# Side-chain changes in a nanobody directed at a Paracoccus acetyltransferase

The surface covered by the nanobody on this Paracoccus acetyltransferase was assembled from helices, strands and the loops between them. It mixed tryptophans, prolines and other nonpolar residues with glutamine, arginine and aspartate. Every structure described here was computed, and each effect on binding came from a model's assessment of the predicted interface, with nothing measured.

Target sequence: MRSPRQWRAWTGPPPAWMADYAFRPVTRDDLPVLVRWLAQPEVAAWWPGPDRQIALIRDDLGHRVMRQMIVVRDGAALAYAQSYPAHHWPAPHFAGLPADAVALDVFSGPDGGGRAAHGCAP

Starting nanobody: DVQLVESGGGLVQAGGSLRVSCAASGRTSSILAMGWFRQAPGKEREFVAAIVWSDGSTYYADSVKGRFTISRDSAKNTVYLQMNSLKPEDTAVYYCAAYGGPRLFPPGSAGVYAYWGQGTQVTVSS

The predicted pose of the binder on its target:
Amino acid sequence: MRSPRQWRAWTGPPPAWMADYAFRPVTRDDLPVLVRWLAQPEVAAWWPGPDRQIALIRDDLGHRVMRQMIVVRDGAALAYAQSYPAHHWPAPHFAGLPADAVALDVFSGPDGGGRAAHGCAP
Amino acid sequence: DVQLVESGGGLVQAGGSLRVSCAASGRTSSILAMGWFRQAPGKEREFVAAIVWSDGSTYYADSVKGRFTISRDSAKNTVYLQMNSLKPEDTAVYYCAAYGGPRLFPPGSAGVYAYWGQGTQVTVSS
């Protein structure tokens, strides 16, 4: 099975491609396109059930700890990203990270390759 | 701060049914989803089923879809796995696990579940 090999914790600066993009908050108006992005095979392999996953994203809108953003380049929405303190939701694969580590979940639309990633940045 | 206790495992003949339970205690308000994993001797732990606590959404591994049903009793902080049409290949230790977040939920990844039970043995004889 071909799973997203980018699904790993990492430490260090954000990937270089992220430094070239702008971010804006997710709103309820974004949800229809996000459910289509969640349906892409590589994204759904990690986060299955697009209708169920979009409901979870919707339930997190306005969350105090979670930042939910659309990644934008040249005015085009390319990806969804959510960031949170890594230790806010404990997980075995975050063990040993610094107390202030930030976790990041990303999935992209077709123009961003339909990919999903989970990791950490300072 | 969350404890999970499985029960209901045992020996059953192929084609039979069995129900296992997992009771959660402690800081149960932090639980967003609960899942079942299983591990046969010499094999890696594999995903079986999961349920999202807030809306009851369910996920199943392809190998159990149509035969196993996960359900919850939120008043008792308990999740159940009803296993029907059991096969010898279902023989394993079944582990309950709890997921605390974030809300975008990857049910099949054992590494994201913060809390685990000690497991209950299910043995399916031919």
């Amino acid at each position: 099975m071909r799973s997203p090999r980018q699904w790993r914790a990492w430490t260090g600066p954000p990937p270089a491609w992220m430094a070239d993009y702008a971010f804006r908050p997710v709103t309820r108006d974004d949800l229809p396109v996000l459910v289509r992005w969640l349906a892409q095979p590589e994204v759904a392999a990690w986060w299955p059930g697009p209708d169920r996953q979009i409901a979870l994203i919707r339930d997190d809108l306005g969350h105090r700890v979670m930042r939910q953003m659309i990644v934008v380049r040249d005015g085009a929405a390319l990806a969804y990203a959510q960031s949170y303190p890594a230790h806010h939701w404990p997980a075995p694969h975050f063990a040993g990270l610094p107390a202030d580590a930030v976790a990041l979940d990303v999935f992209s639309g077709p123009d961003g390759g339909g990919r999903a990633a989970h990791g950490c940045a300072p | 701060d969350v404890q999970l206790v499985e029960s209901g495992g045992g020996l059953v003949q192929a084609g039979g049914s069995l129900r296992v339970s997992c009771a959660a205690s402690g800081r149960t308000s932090s639980i967003l989803a609960m899942g079942w994993f299983r591990q046969a001797p010499g094999k890696e732990r594999e995903f079986v089923a999961a349920i999202v606590w807030s809306d009851g959404s369910t996920y199943y591994a392809d190998s159990v879809k149509g035969r196993f049903t996960i359900s919850r009793d939120s008043a008792k902080n308990t999740v159940y796995l009803q296993m029907n049409s059991l096969k010898p290949e279902d023989t394993a230790v079944y582990y309950c696990a709890a997921y605390g977040g974030p809300r975008l939920f990857p049910p099949g990844s054992a590494g994201v579940y913060a809390y685990w039970g000690q497991g209950t043995q299910v043995t399916v004889s031919s």

Residues were numbered sequentially along each chain, without an antibody numbering scheme. In the starting model, the nanobody's CDR2 lay against target Pro48 and Arg52, while its long CDR3 covered the rest of the site. Each step introduced one change into the parent sequence, meaning the best design up to that point, and was judged against that parent.

## Step 1: Gly101Ser

Gly101, in the binder's CDR3, made only glancing contact with target Trp89. Its replacement by serine was predicted to impair binding severely, and the parent was kept. No reliable bound arrangement emerged for the variant. Glycine can adopt backbone angles that are costly for other residues, and the loop may have needed that freedom here.

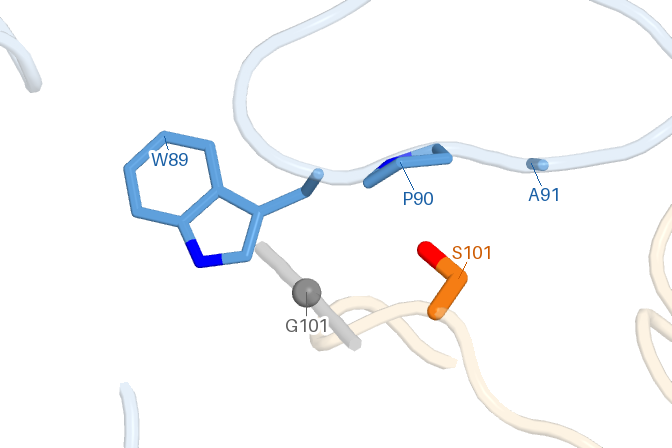
Gly101Ser near target Trp89, Pro90 and Ala91, with the old side chain in gray, the new one in orange and target residues in blue. Throughout, dashed lines are the polar contacts of just the one model drawn; some don't hold up in repeat predictions, and the text doesn't count them.

## Step 2: Phe105Leu

Binder Phe105, also in CDR3, formed a hydrogen bond through its backbone to target Gln53. The calculation strongly disfavored leucine here, and the change was dropped. The variant could not be placed on the target with any certainty. Since leucine offers the same backbone groups, that bond did not explain the result; the aromatic ring may instead have supported the shape of the loop.

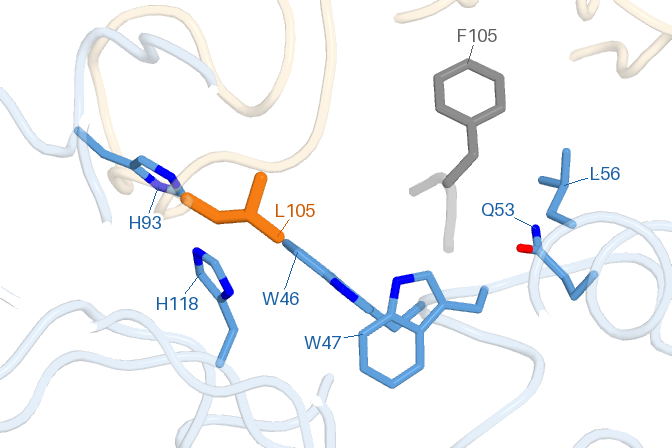
Phe105Leu overlaid on the parent's pose, with target Trp46, Trp47, Gln53 and Leu56.

## Step 3: Tyr59Phe

In CDR2, binder Tyr59 rested against target Pro48 and Arg52. Removing its hydroxyl was predicted to be harmless but brought no gain, so tyrosine stayed. Phe59 kept the contact with Pro48 and lost the one with Arg52, and the backbone hydrogen bond from binder Thr58 to Arg52 also disappeared. The ring on the target proline therefore seemed to matter more than these links to the arginine.

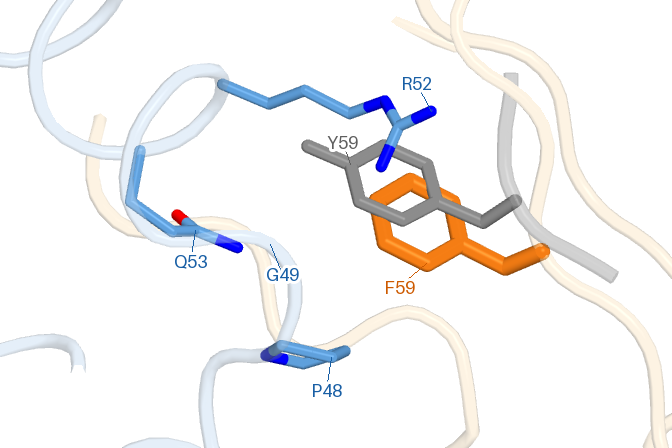
Tyr59Phe beside target Pro48, Gly49, Arg52 and Gln53.

## Step 4: Gly101Lys

Lysine was next placed at binder Gly101, which only brushed target Trp89. Predicted affinity was far lower, and the glycine was retained. As with serine, the model found no dependable complex. That a small neutral residue and a long charged one behaved alike suggested that the difficulty lay in having a side chain there at all.

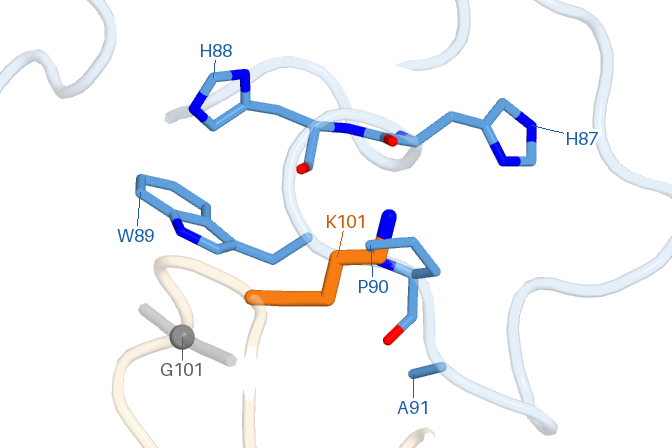
Gly101Lys overlaid on the parent's pose, next to the target segment from His87 to Ala91.

## Step 5: Val112Thr

Binder Val112, late in CDR3, grazed target Pro90, Ala91 and His93. The change to threonine was computed to be favorable and became part of the parent sequence. Thr112 still lightly touched Ala91 and His93, though no longer Pro90, so the contacts offered little explanation. Threonine keeps valine's branched shape while exchanging a methyl for a hydroxyl, which may have suited a loosely packed position near a histidine.

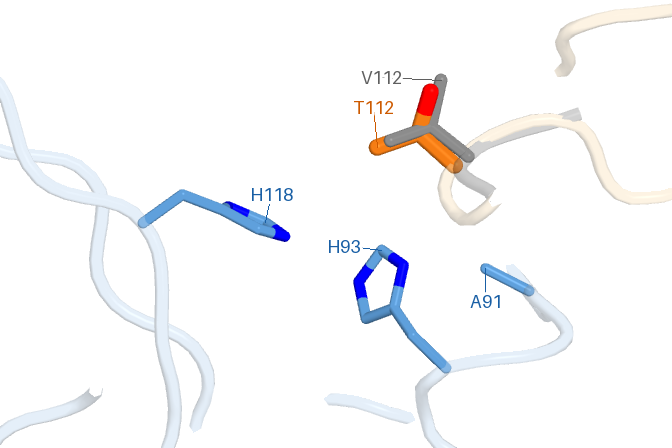
Val112Thr with target Ala91, His93 and His118.

## Step 6: Ser109Pro

Ser109 of the binder's CDR3 lay against target Trp46. Proline at this position was predicted to be very harmful and was not adopted. The model gave no trustworthy placement for the variant. Proline restricts backbone rotation and lacks an amide hydrogen, and either property could have disturbed the loop.

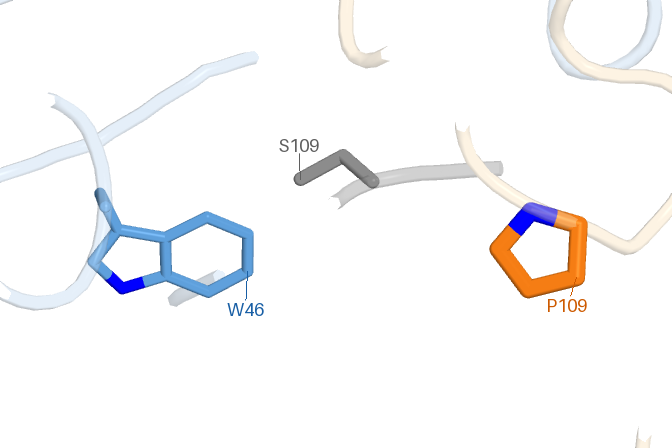
Ser109Pro overlaid on the parent's pose, beside target Trp46.

## Step 7: Arg103Gly

Binder Arg103 reached from CDR3 to a target helix, contacting Leu56, Asp59 and Asp60 and forming a salt bridge with Asp60. Removing the side chain was predicted to improve binding, and Gly103 joined Thr112 in the parent. The salt bridge gave way to a hydrogen bond between the glycine backbone and Asp60. A surface ion pair often yields little once desolvation and side-chain ordering are paid for, and glycine may have let the main chain settle more comfortably against the helix.

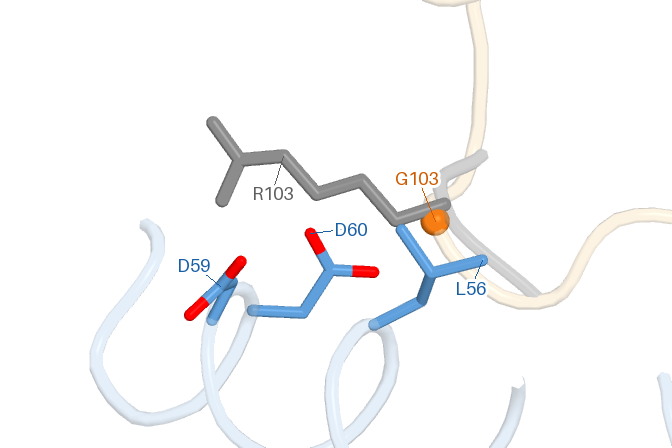
Arg103Gly facing target Leu56, Asp59 and Asp60.

## Step 8: Gly103Ser

The new binder Gly103, whose backbone bonded to target Asp60, was then changed to serine. Predicted affinity was lower, so glycine remained. Ser103 nevertheless touched target Leu56, Ile57 and Asp60, and both its backbone and its hydroxyl formed hydrogen bonds to Asp60 and Gln82. These added contacts did not account for the outcome. With both arginine and serine less favored than glycine, backbone freedom or closeness of fit probably outweighed what their side chains supplied.

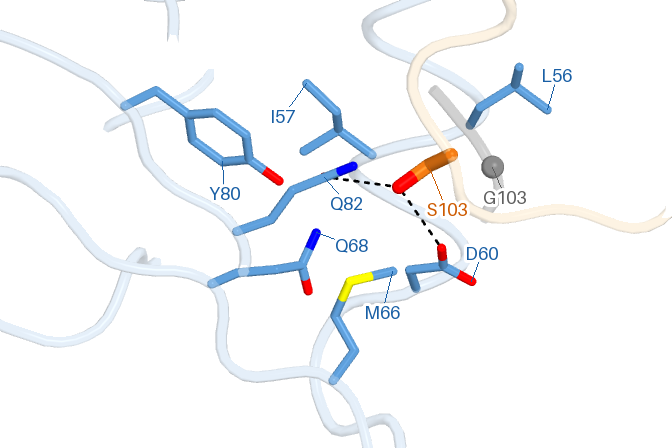
Gly103Ser among target Leu56, Ile57, Asp60 and Gln82.

## Step 9: Leu104Ile

Binder Leu104, in CDR3, sat in a largely nonpolar pocket formed by target Trp47, Gln53, Ile57, Gln82 and Phe107. Its isomer isoleucine was computed to be unfavorable and was set aside. Ile104 kept Trp47, Ile57 and Gln82 but no longer met Gln53 or Phe107. Moving the branch toward the backbone apparently left the pocket less well filled, despite similar volume and hydrophobicity.

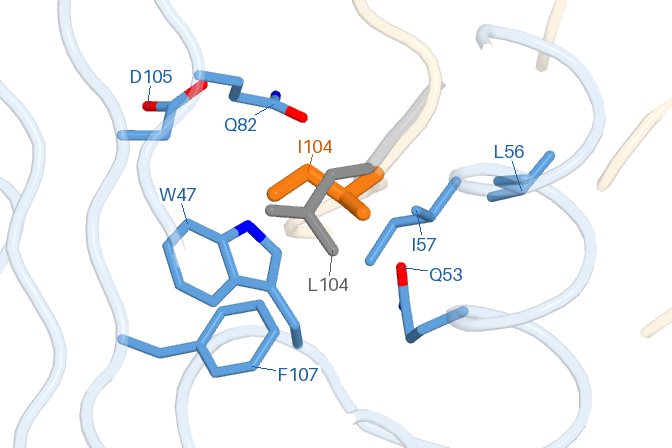
Leu104Ile with target Trp47, Gln53, Ile57, Gln82 and Phe107.

## Step 10: Leu104Ala

The same binder leucine, enclosed by target residues including Trp47, Ile57 and Phe107, was shortened to alanine. This change was predicted to impair binding greatly, and leucine was kept. No well-defined complex was obtained. A lone methyl group would leave most of the pocket empty, which suggested that the leucine anchored the loop.

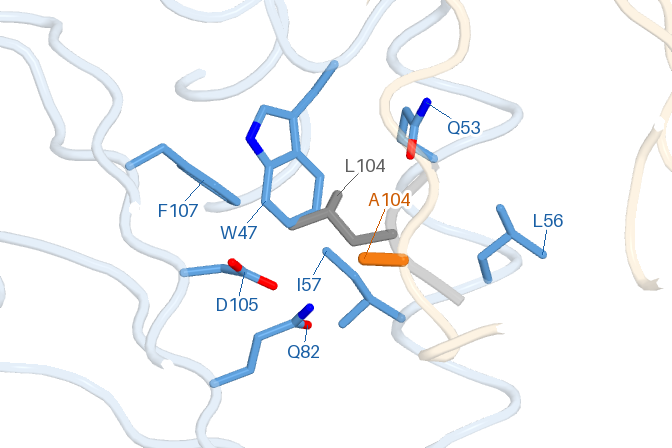
Leu104Ala with target Trp47, Gln53, Ile57, Gln82 and Phe107.

## Step 11: Ser109Pro

Proline was tried again at binder Ser109, which made only slight contact with target Trp46 in the parent now carrying Gly103 and Thr112. The calculation strongly disfavored it, leaving the parent unchanged. Once more the bound position was uncertain. So large an effect where the serine contributed so little contact pointed to the backbone constraint as the likely cause.

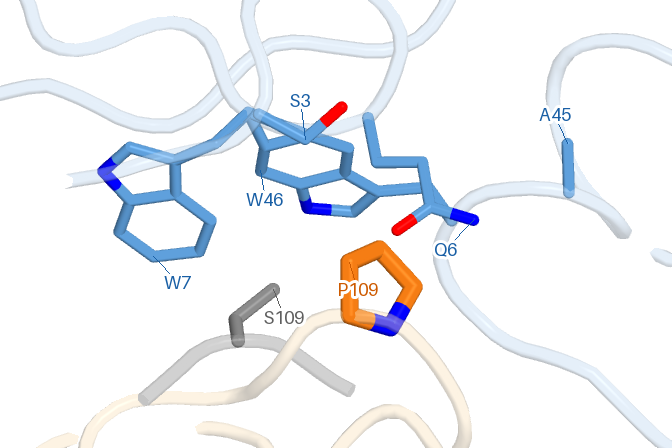
Ser109Pro overlaid on the parent's pose, with target Ser3, Gln6, Trp7, Ala45 and Trp46.

## Step 12: Leu104Met

Methionine was substituted for binder Leu104, which contacted target Trp47, Gln53, Ile57, Gln82 and Phe107. Predicted affinity was much lower, and the change was discarded. Met104 retained the three nonpolar partners but lost both glutamines. CDR2 also engaged differently: binder Ser57 and Thr58 lost their contacts with target Arg52, while binder Asp55 gained a salt bridge to it. Taken with isoleucine and alanine, this implied that the pocket selected for leucine's shape and that hydrophobicity alone was insufficient.

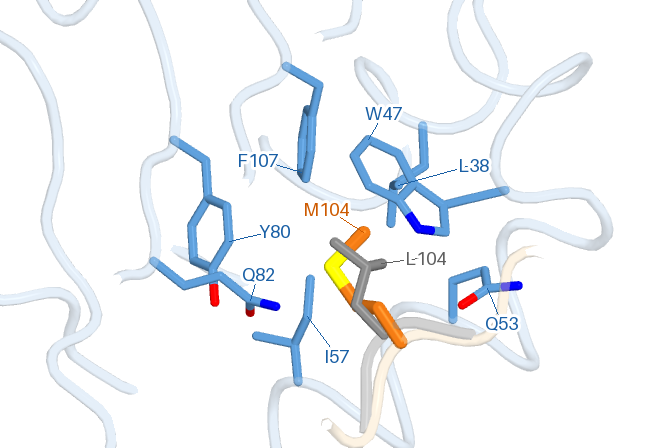
Leu104Met with target Leu38, Trp47, Gln53, Ile57, Gln82 and Phe107.

## Step 13: Gly100Lys

Binder Gly100, in CDR3, formed a backbone hydrogen bond to target Trp89. Lysine was computed to be essentially neutral and was not carried forward. Lys100 preserved that bond, although the one from binder Thr58 to target Arg52 was lost. Unlike position 101, this position seemed to have room for a side chain, with the main chain making the contact in either case.

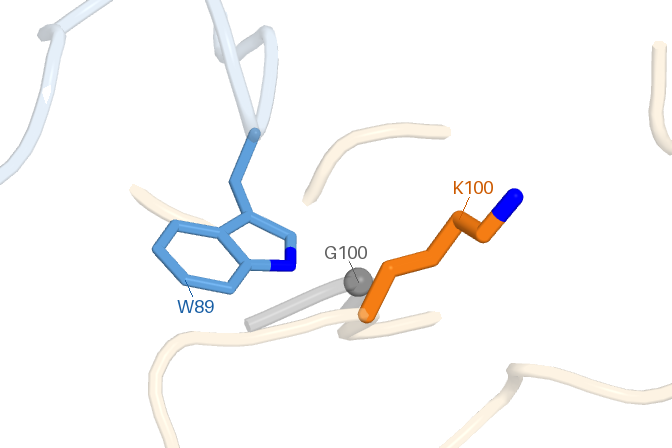
Gly100Lys beside target Trp89.

## Step 14: Gly108Phe

Gly108 in the binder's CDR3 had no persistent contact with the target. Introducing phenylalanine was predicted to be helpful, and the change entered the parent sequence. The new ring lay against target Pro48, which binder Tyr59 and Pro107 had contacted from the start. Aromatic rings pair well with proline, and the gain plausibly came from covering more of this nonpolar patch.

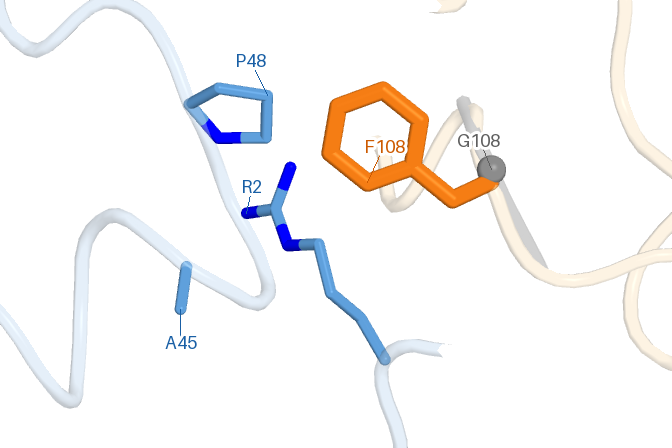
Gly108Phe with target Arg2, Ala45 and Pro48.

## Step 15: Ser109Asn

In this parent, binder Ser109 no longer touched the target consistently. Changing it to asparagine left predicted affinity about the same, and serine was retained. Asn109 skimmed target Trp46, and binder Tyr59 gained a hydrogen bond to target Gln53, with no net benefit. Tolerance of another polar residue supported the inference that proline had been disfavored for its effect on the backbone.

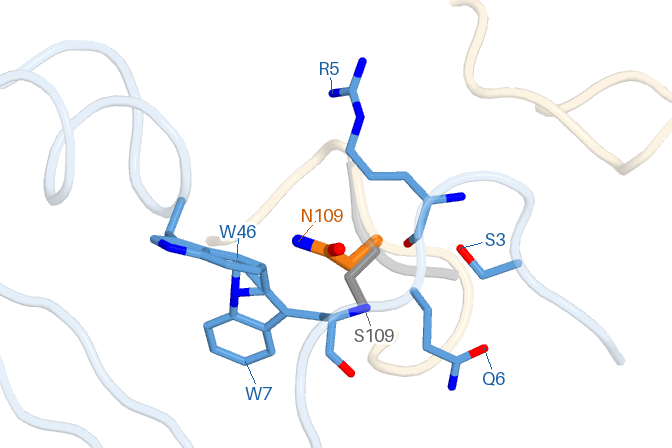
Ser109Asn with target Ser3, Arg5, Gln6, Trp7 and Trp46.

## The resulting design and the preferences of the site

The best design overall was Arg103Gly+Gly108Phe+Val112Thr. Its predicted affinity was far higher than that of the starting nanobody, and its interface was modelled with confidence.

Final nanobody: DVQLVESGGGLVQAGGSLRVSCAASGRTSSILAMGWFRQAPGKEREFVAAIVWSDGSTYYADSVKGRFTISRDSAKNTVYLQMNSLKPEDTAVYYCAAYGGPGLFPPFSAGTYAYWGQGTQVTVSS

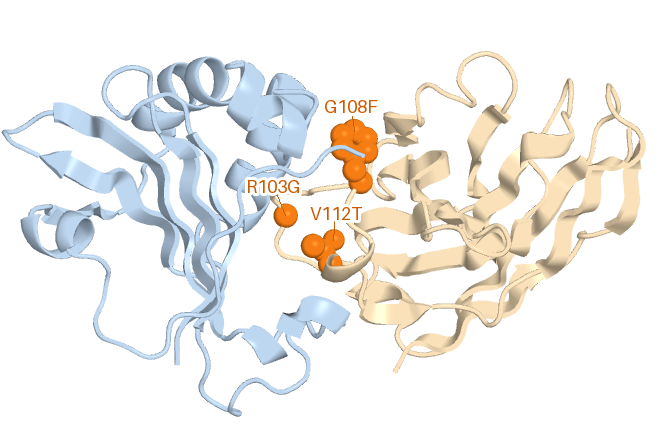
The whole final complex, with the target in pale blue, the binder in pale orange and the side chains that differ from the start as orange spheres.

In the final model, CDR3 carried most of the interface. Binder Leu104 occupied the pocket around target Trp47, Ile57 and Phe107, binder Pro106 adjoined Trp47, and binder Pro102 lay against target Met66, Tyr84 and Trp89. Target Pro48 was covered by binder Tyr59, Pro107 and Phe108, and binder Ser57 was hydrogen-bonded to target Arg52. The binder's backbone at positions 100, 103, 105 and 111 bonded to target Trp89, Asp60, Gln53 and His93, respectively, with binder Thr112 also resting on His93. The binder's prolines were never varied, so their importance was inferred from contacts alone.

The predictions favored a binder with leucine at 104, glycine at 101 and 103, phenylalanine at 105 and threonine at 112, together with an aromatic ring at 108 to meet target Pro48. They tolerated phenylalanine at 59, lysine at 100 and asparagine at 109. They argued against proline at 109, leucine at 105, side chains at 101 or 103, and smaller or differently shaped residues at 104. Overall, the calculation favored a closely fitted loop with well-matched nonpolar side chains and backbone hydrogen bonds over one that simply added salt bridges or polar contacts.